# Mutational analysis of a nanobody against a bacterial nucleotidyltransferase domain-containing protein

The starting design is a 120-residue nanobody that sets its CDR loops against a bacterial nucleotidyltransferase domain-containing protein, mainly at the end of a helix and the loop that follows. All structures and binding outcomes here are computed predictions, not measurements.

Target sequence: MAHGIQPGDIRYIINTLAKFPEVEKASIFGSRALGNFKKGSDIDLALHGDKVNFTTIAHVKDLLQEDSPMPYLFDVVDYTHCQSEELKNHIDQFGQTIYTK

Starting nanobody: QVQLQESGGGLVQPGGSLRLSCAASGSFSSILLMGWYRQTPGNQRELVATIKSNGYTYYADSLKGRFTISRENAENTVYLQMNSLKPEDTAIYYCKYIIRSLSGPLEEYWGQGTQVTVSS

A model of the two together, with the target as the first chain:
Amino acid sequence: MAHGIQPGDIRYIINTLAKFPEVEKASIFGSRALGNFKKGSDIDLALHGDKVNFTTIAHVKDLLQEDSPMPYLFDVVDYTHCQSEELKNHIDQFGQTIYTK
Amino acid sequence: QVQLQESGGGLVQPGGSLRLSCAASGSFSSILLMGWYRQTPGNQRELVATIKSNGYTYYADSLKGRFTISRENAENTVYLQMNSLKPEDTAIYYCKYIIRSLSGPLEEYWGQGTQVTVSS
Repeated sequence: MAHGIQPGDIRYIINTLAKFPEVEKASIFGSRALGNFKKGSDIDLALHGDKVNFTTIAHVKDLLQEDSPMPYLFDVVDYTHCQSEELKNHIDQFGQTIYTK
Repeated sequence: QVQLQESGGGLVQPGGSLRLSCAASGSFSSILLMGWYRQTPGNQRELVATIKSNGYTYYADSLKGRFTISRENAENTVYLQMNSLKPEDTAIYYCKYIIRSLSGPLEEYWGQGTQVTVSS
């Protein structure tokens, strides 16, 4: 894996995602957003799935950010329902799949 | 507006011990995470240890249990106990907090750094 995250932390993320049957695939797509004012996150996750919704995103983020031992700032986005073509293109070009249902 | 105050660095002989501390002050809703990173010249900052408000601790795999992180909730203070110090532990040590701001977002704050030097 070329994303620089320790294997044990990746396994934790995968195990968390596996609790959500609506999540069909997940990718890590970069640690910093473009733009002069945006604070970066350590781990950016894109979730794929027709049934992924706002509740899915919030629960995954809560489990990874609040309820886990991991020290990272997370951002979690819904790829499938994302309205931003720029963000989708970025994920398509630079994303690295870490989980497939 | 959050300020971090680090202390406890200095010069120590190999095998010695130091205790670093970092206190947070200012306006915020809550603290999610407190911790320590270190940096040597020419290298990126590396994780040392963190402790979360829920009590979970996280240590860099490479430190082999010589360092212990702890906290004092009443003072918003995190500590790093460093034992059996080696010359390779020489670095600038930075405290890091992840804090929920009064407006809700999580924000990352770094201290100014404190030098630890281990030499005979």

Numbering is sequential along each chain. In CDR2, K52 hydrogen-bonds to the backbone of target Q65, S68 and M70, and N54 to that of E66. Binder Y56 lies against target S68 and P69, while binder L33, T50 and Y58 gather around target P71. Y58 also hydrogen-bonds to target Q6 and D9. Binder L32, I98 and L106 together cover target Q65 and L73. In CDR3, R100 forms a salt bridge with target E66, and E108 sits near the like-charged target D42.

Each mutant is built from and compared with the baseline, the best design so far.

## Mutant 1

With K to F at position 52 and Y to H at position 56, the predicted interaction is greatly weakened. No reliable pose emerges. Phenylalanine cannot replace the hydrogen bonds from K52 to the target backbone, a plausible cause, although histidine may also cover target S68 and P69 less well.

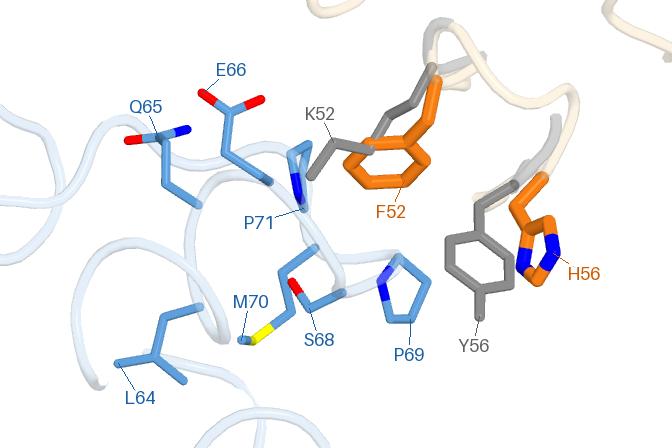
K to F at position 52 and Y to H at position 56 near target Q65, S68 and P69, with old side chains gray, new ones orange and target residues blue. Here and below, any dashes link polar atoms that lie close in one sampled model; the discussion ignores those that don't recur across predictions.

## Mutant 2

With Y to D at position 56 and R to N at position 100, modelled affinity is far lower than the baseline's. The binding mode is uncertain. Both mutations make the binder more negative near acidic target E66 and D67, and one removes the salt bridge, so electrostatics may be responsible.

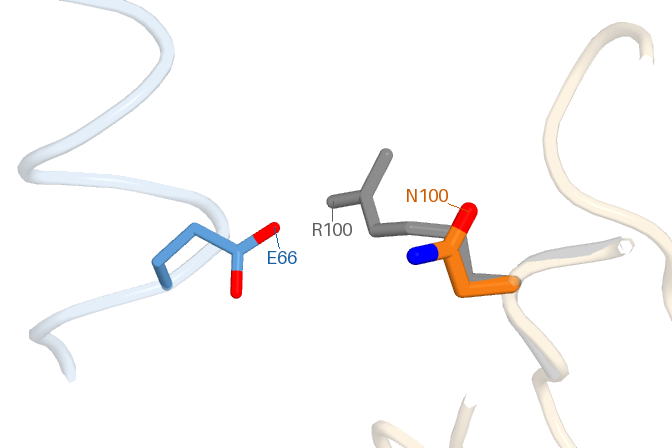
R to N at position 100, with target E66.

## Mutant 3

L to F at position 33 and N to D at position 54 are predicted to leave a much poorer binder. The complex cannot be placed with confidence. Phenylalanine might crowd target P71, while aspartate lacks the amide donor that N54 probably offers the target E66 backbone.

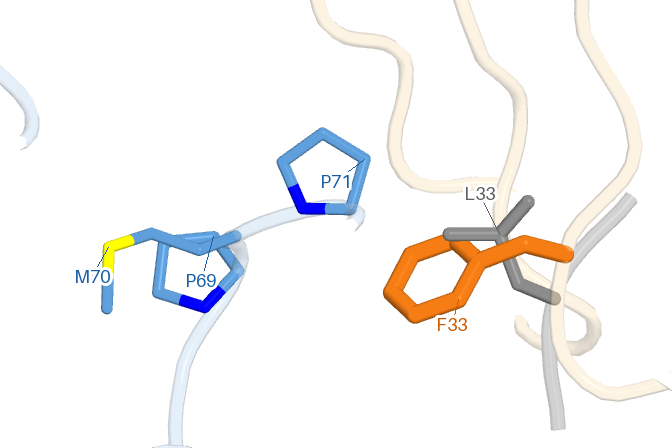
L to F at position 33, with target P69, M70 and P71.

## Mutant 4

Computationally, the binder carrying Y to L at position 56 and Y to W at position 58 binds more favorably than the baseline. Both mutations are carried forward.

L56 still rests on target S68 and P69. W58 keeps the hydrogen bond to target D9 and the packing against D9 and P71, and exchanges the hydrogen bond to Q6 for packing. Framework D61 now meets target Q6, while binder L32 and L106 loosen their contacts. The larger indole may cover this patch better while remaining a donor, but neither mutation can be credited alone.

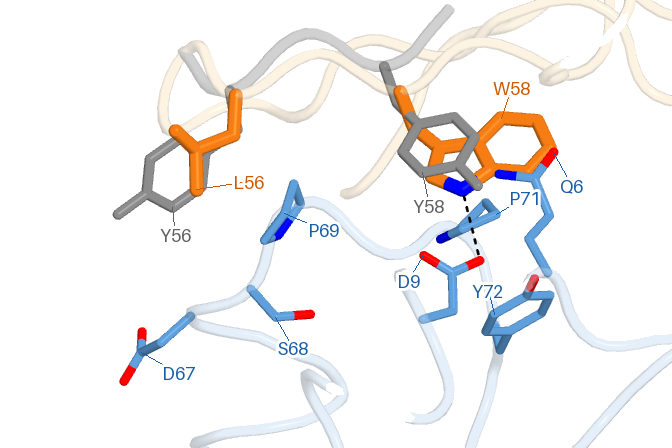
Y to L at position 56 and Y to W at position 58, with target Q6, D9, S68, P69 and P71.

## Mutant 5

With L to F at position 56 and Y to L at position 59, the computed interaction is sharply weakened. The contacts do not explain this: F56 meets target S68 and P69 as leucine does, and binder residue 59 only grazes target Q6 in either form.

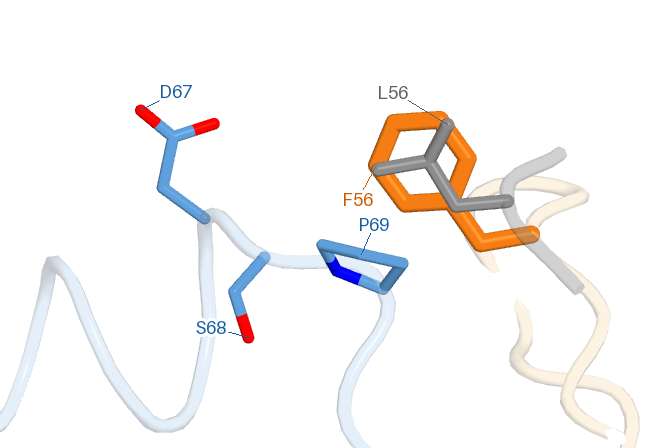
L to F at position 56, with target D67, S68 and P69.

## Mutant 6

Predicted affinity with Y to S at position 59 and L to Q at position 106 is far below the baseline's. S59 gains a backbone hydrogen bond to target Q6, while Q106 loses leucine's marginal contact with target Q65 and L73. These small differences hardly account for the drop; the original side chains may support the nanobody's own structure.

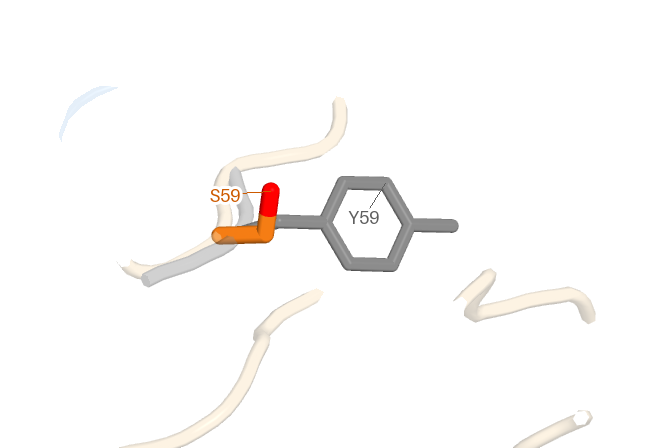
Y to S at position 59.

## Mutant 7

Y to F at position 59 is predicted to leave binding about unchanged, and is not retained. A glancing contact with target Q6 becomes a backbone hydrogen bond, without evident benefit. The tyrosine hydroxyl appears dispensable when the ring remains.

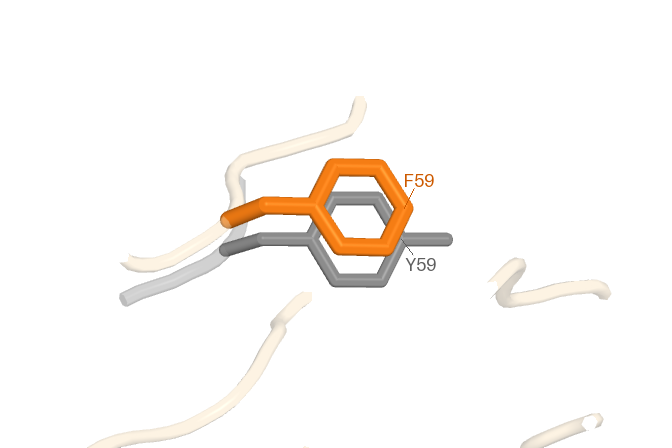
Y to F at position 59.

## Mutant 8

In the model, K to V at position 52 with Y to Q at position 59 compares very unfavorably with the baseline. No dependable pose is found. Valine is short and nonpolar, so it cannot reproduce lysine's bonds to the target backbone. Losing the ring at position 59 may also contribute.

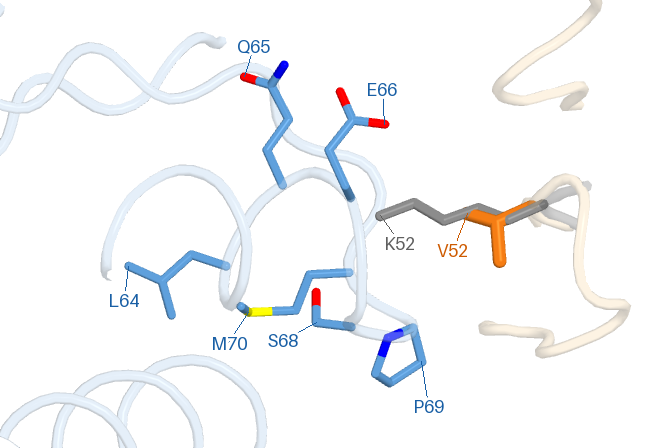
K to V at position 52, with target Q65, S68 and M70.

## Mutant 9

With T to L at position 57, the predicted interaction is essentially preserved, and the baseline stands. Both side chains merely brush target P69, which suggests a peripheral position. Neighboring binder W58 gains contact with P69, to no clear advantage.

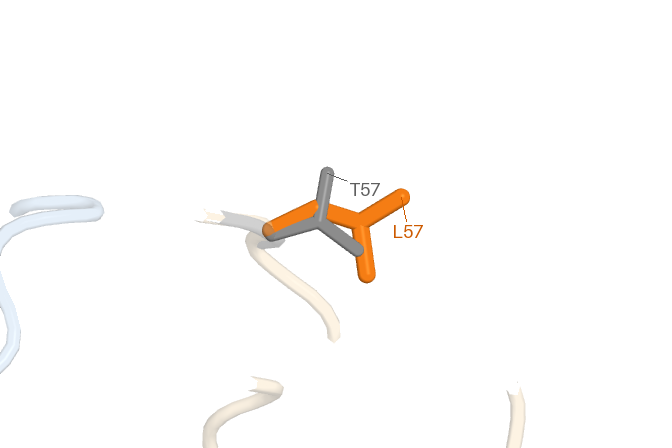
T to L at position 57.

## Mutant 10

With R to G at position 100, expected affinity is much lower than the baseline's. The salt bridge to target E66 disappears, and glycine makes no lasting contact. Extra packing of binder W58 against target P69 and M70 does not compensate. The lost charge pair is a likely cause, though glycine may also loosen CDR3.

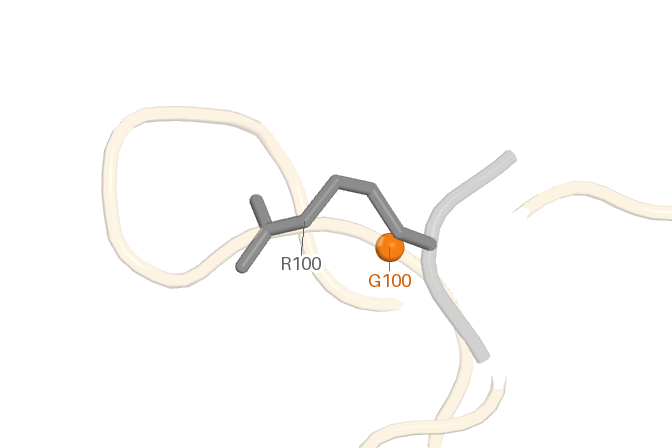
R to G at position 100.

## Mutant 11

T to I at position 50 and L to Y at position 56 are predicted to give a far poorer binder. Its placement is unresolved. Since the starting design accommodates Y56, suspicion falls on isoleucine, which is larger and less polar than the threonine beside target P71.

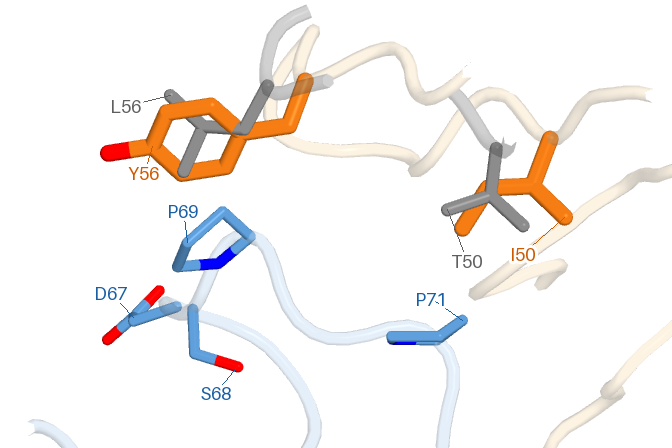
T to I at position 50 and L to Y at position 56, with target S68, P69 and P71.

## Mutant 12

Computationally, the binder with L to G at position 56 and L to V at position 106 binds far less favorably than the baseline. No pose is well supported. Glycine removes the side chain covering target S68 and P69, which may matter more than shortening L106, already marginal at the interface.

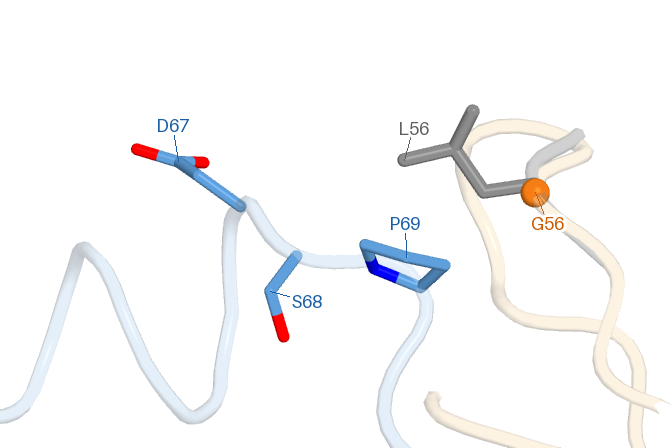
L to G at position 56, with target D67, S68 and P69.

## Mutant 13

With N to V at position 54 and Y to L at position 59, the modelled interaction is greatly weakened. V54 loses the hydrogen bond to the target E66 backbone, and the nanobody shifts. L59 still only skims target Q6, but it also occurs in mutant 5, so valine cannot take all the blame.

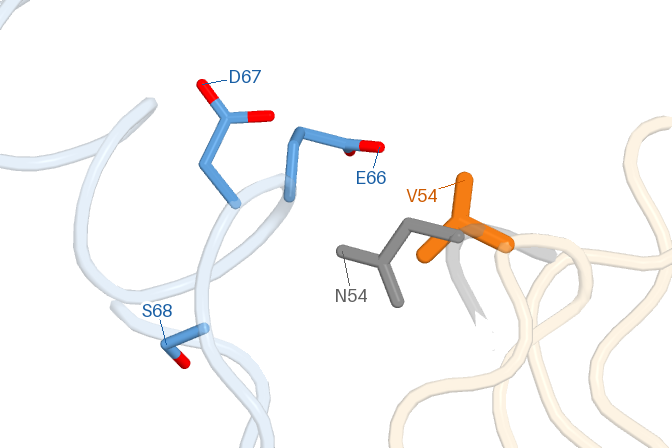
N to V at position 54, with target E66, D67 and S68.

## Mutant 14

With T to L at position 50, computed affinity falls far below the baseline's. No trustworthy pose remains. This single mutation supports the reading of mutant 11: the space beside target P71 seems to suit small, polar threonine better than a larger hydrophobic residue.

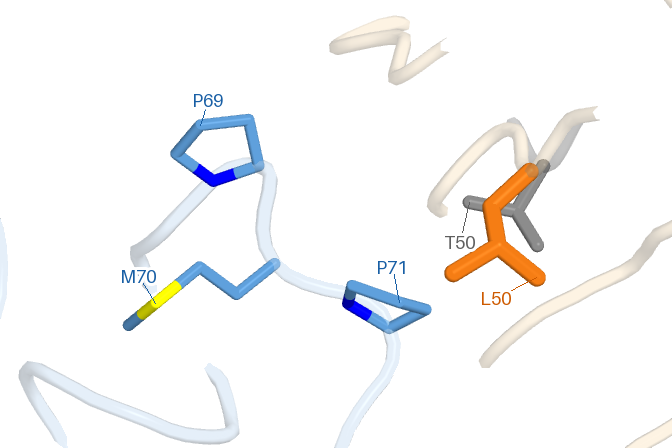
T to L at position 50, with target P69, M70 and P71.

## Mutant 15

W to N at position 58 is predicted to make a much poorer binder. The new contacts cannot be assigned reliably. Asparagine can donate a hydrogen bond, but is probably too small to span target Q6, D9 and P71 as the indole does.

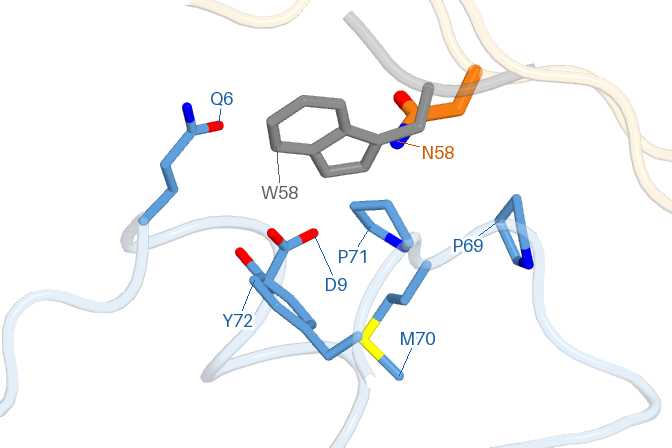
W to N at position 58, with target Q6, D9 and P71.

## Mutant 16

Computationally, the binder carrying L to W at position 32 binds more favorably than the baseline, and replaces it. In CDR1, L32 scarcely reaches target Q65, E66 and L73, whereas W32 packs against them and hydrogen-bonds to E66. Binder N54 also gains a bond to the target S68 backbone. Tryptophan appears to fill an underused edge of the interface, pairing a broad surface with an NH suited to the acidic neighbor.

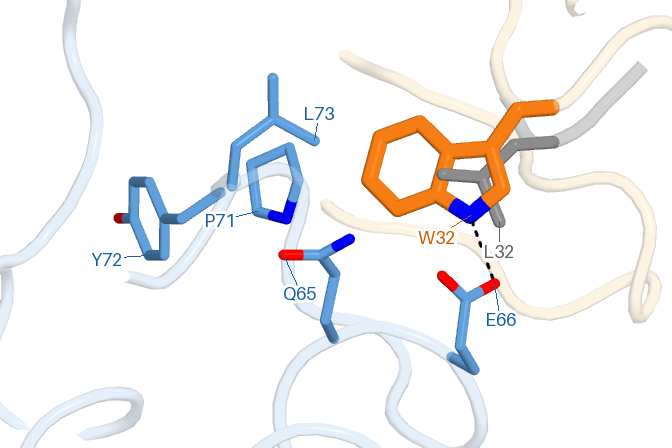
L to W at position 32, with target Q65, E66 and L73.

## Mutant 17

With K to T at position 52 and W to R at position 58, the predicted interaction is severely weakened. The model settles on no clear pose. Threonine is probably too short for lysine's backbone bonds, and arginine, though complementary in charge to target D9, lacks the indole's broad face for P71.

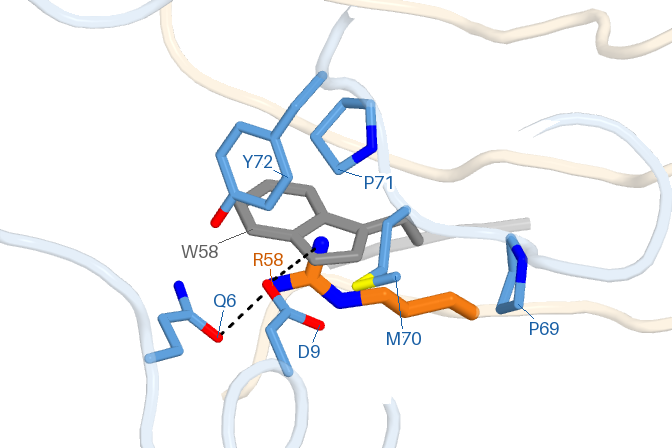
W to R at position 58, with target Q6, D9 and P71.

## Mutant 18

With W to F at position 32 and L to W at position 56, modelled affinity is about the same, and the baseline is kept. F32 still meets target Q65 and E66 but loses L73 and the hydrogen bond. W56 extends its coverage to target D67, while binder K52 loses contact with target P69 and N54 loses its bonds to the target backbone. Gains and losses may cancel.

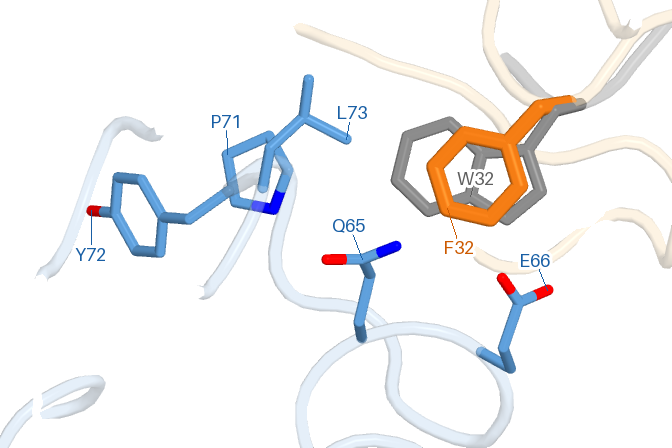
W to F at position 32, with target Q65, E66 and L73.

## Final design and target preferences

The best design is mutant 16, which combines L to W at position 32, Y to L at position 56 and Y to W at position 58. It is predicted to bind far better than the starting design, with moderate confidence in the modelled interface.

Final nanobody: QVQLQESGGGLVQPGGSLRLSCAASGSFSSIWLMGWYRQTPGNQRELVATIKSNGLTWYADSLKGRFTISRENAENTVYLQMNSLKPEDTAIYYCKYIIRSLSGPLEEYWGQGTQVTVSS

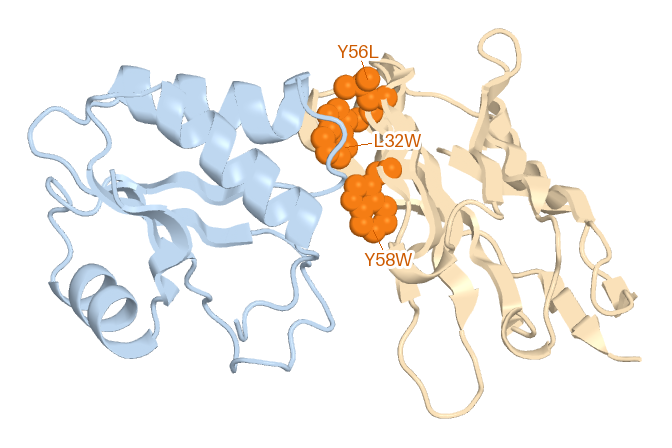
The final complex, with the target pale blue, the binder pale orange and side chains that differ from the start as orange spheres.

The predictions favor a binder that grips the target segment from Q65 to L73 mainly through CDR2. Lysine at binder position 52 supplies hydrogen bonds to the backbone at the helix end. Asparagine at 54 adds to these, although mutant 18 tolerates the loss of its bonds, and neither position is tested alone. Around target P71, the favored arrangement is small threonine at 50 with tryptophan at 58, which also reaches target Q6 and D9. Another large aromatic residue at 32 covers target Q65 and E66. Position 56 appears to need a side chain that can lie over target S68 and P69, and leucine suffices.

The predictions disfavor larger hydrophobic residues at 50, a small polar residue at 58, and glycine in place of R100, even though that arginine's salt bridge is not among the final design's contacts. On the weaker evidence of paired mutations, they also argue against replacing K52, placing acidic residues near target E66 and D67, and removing the aromatic ring at 59.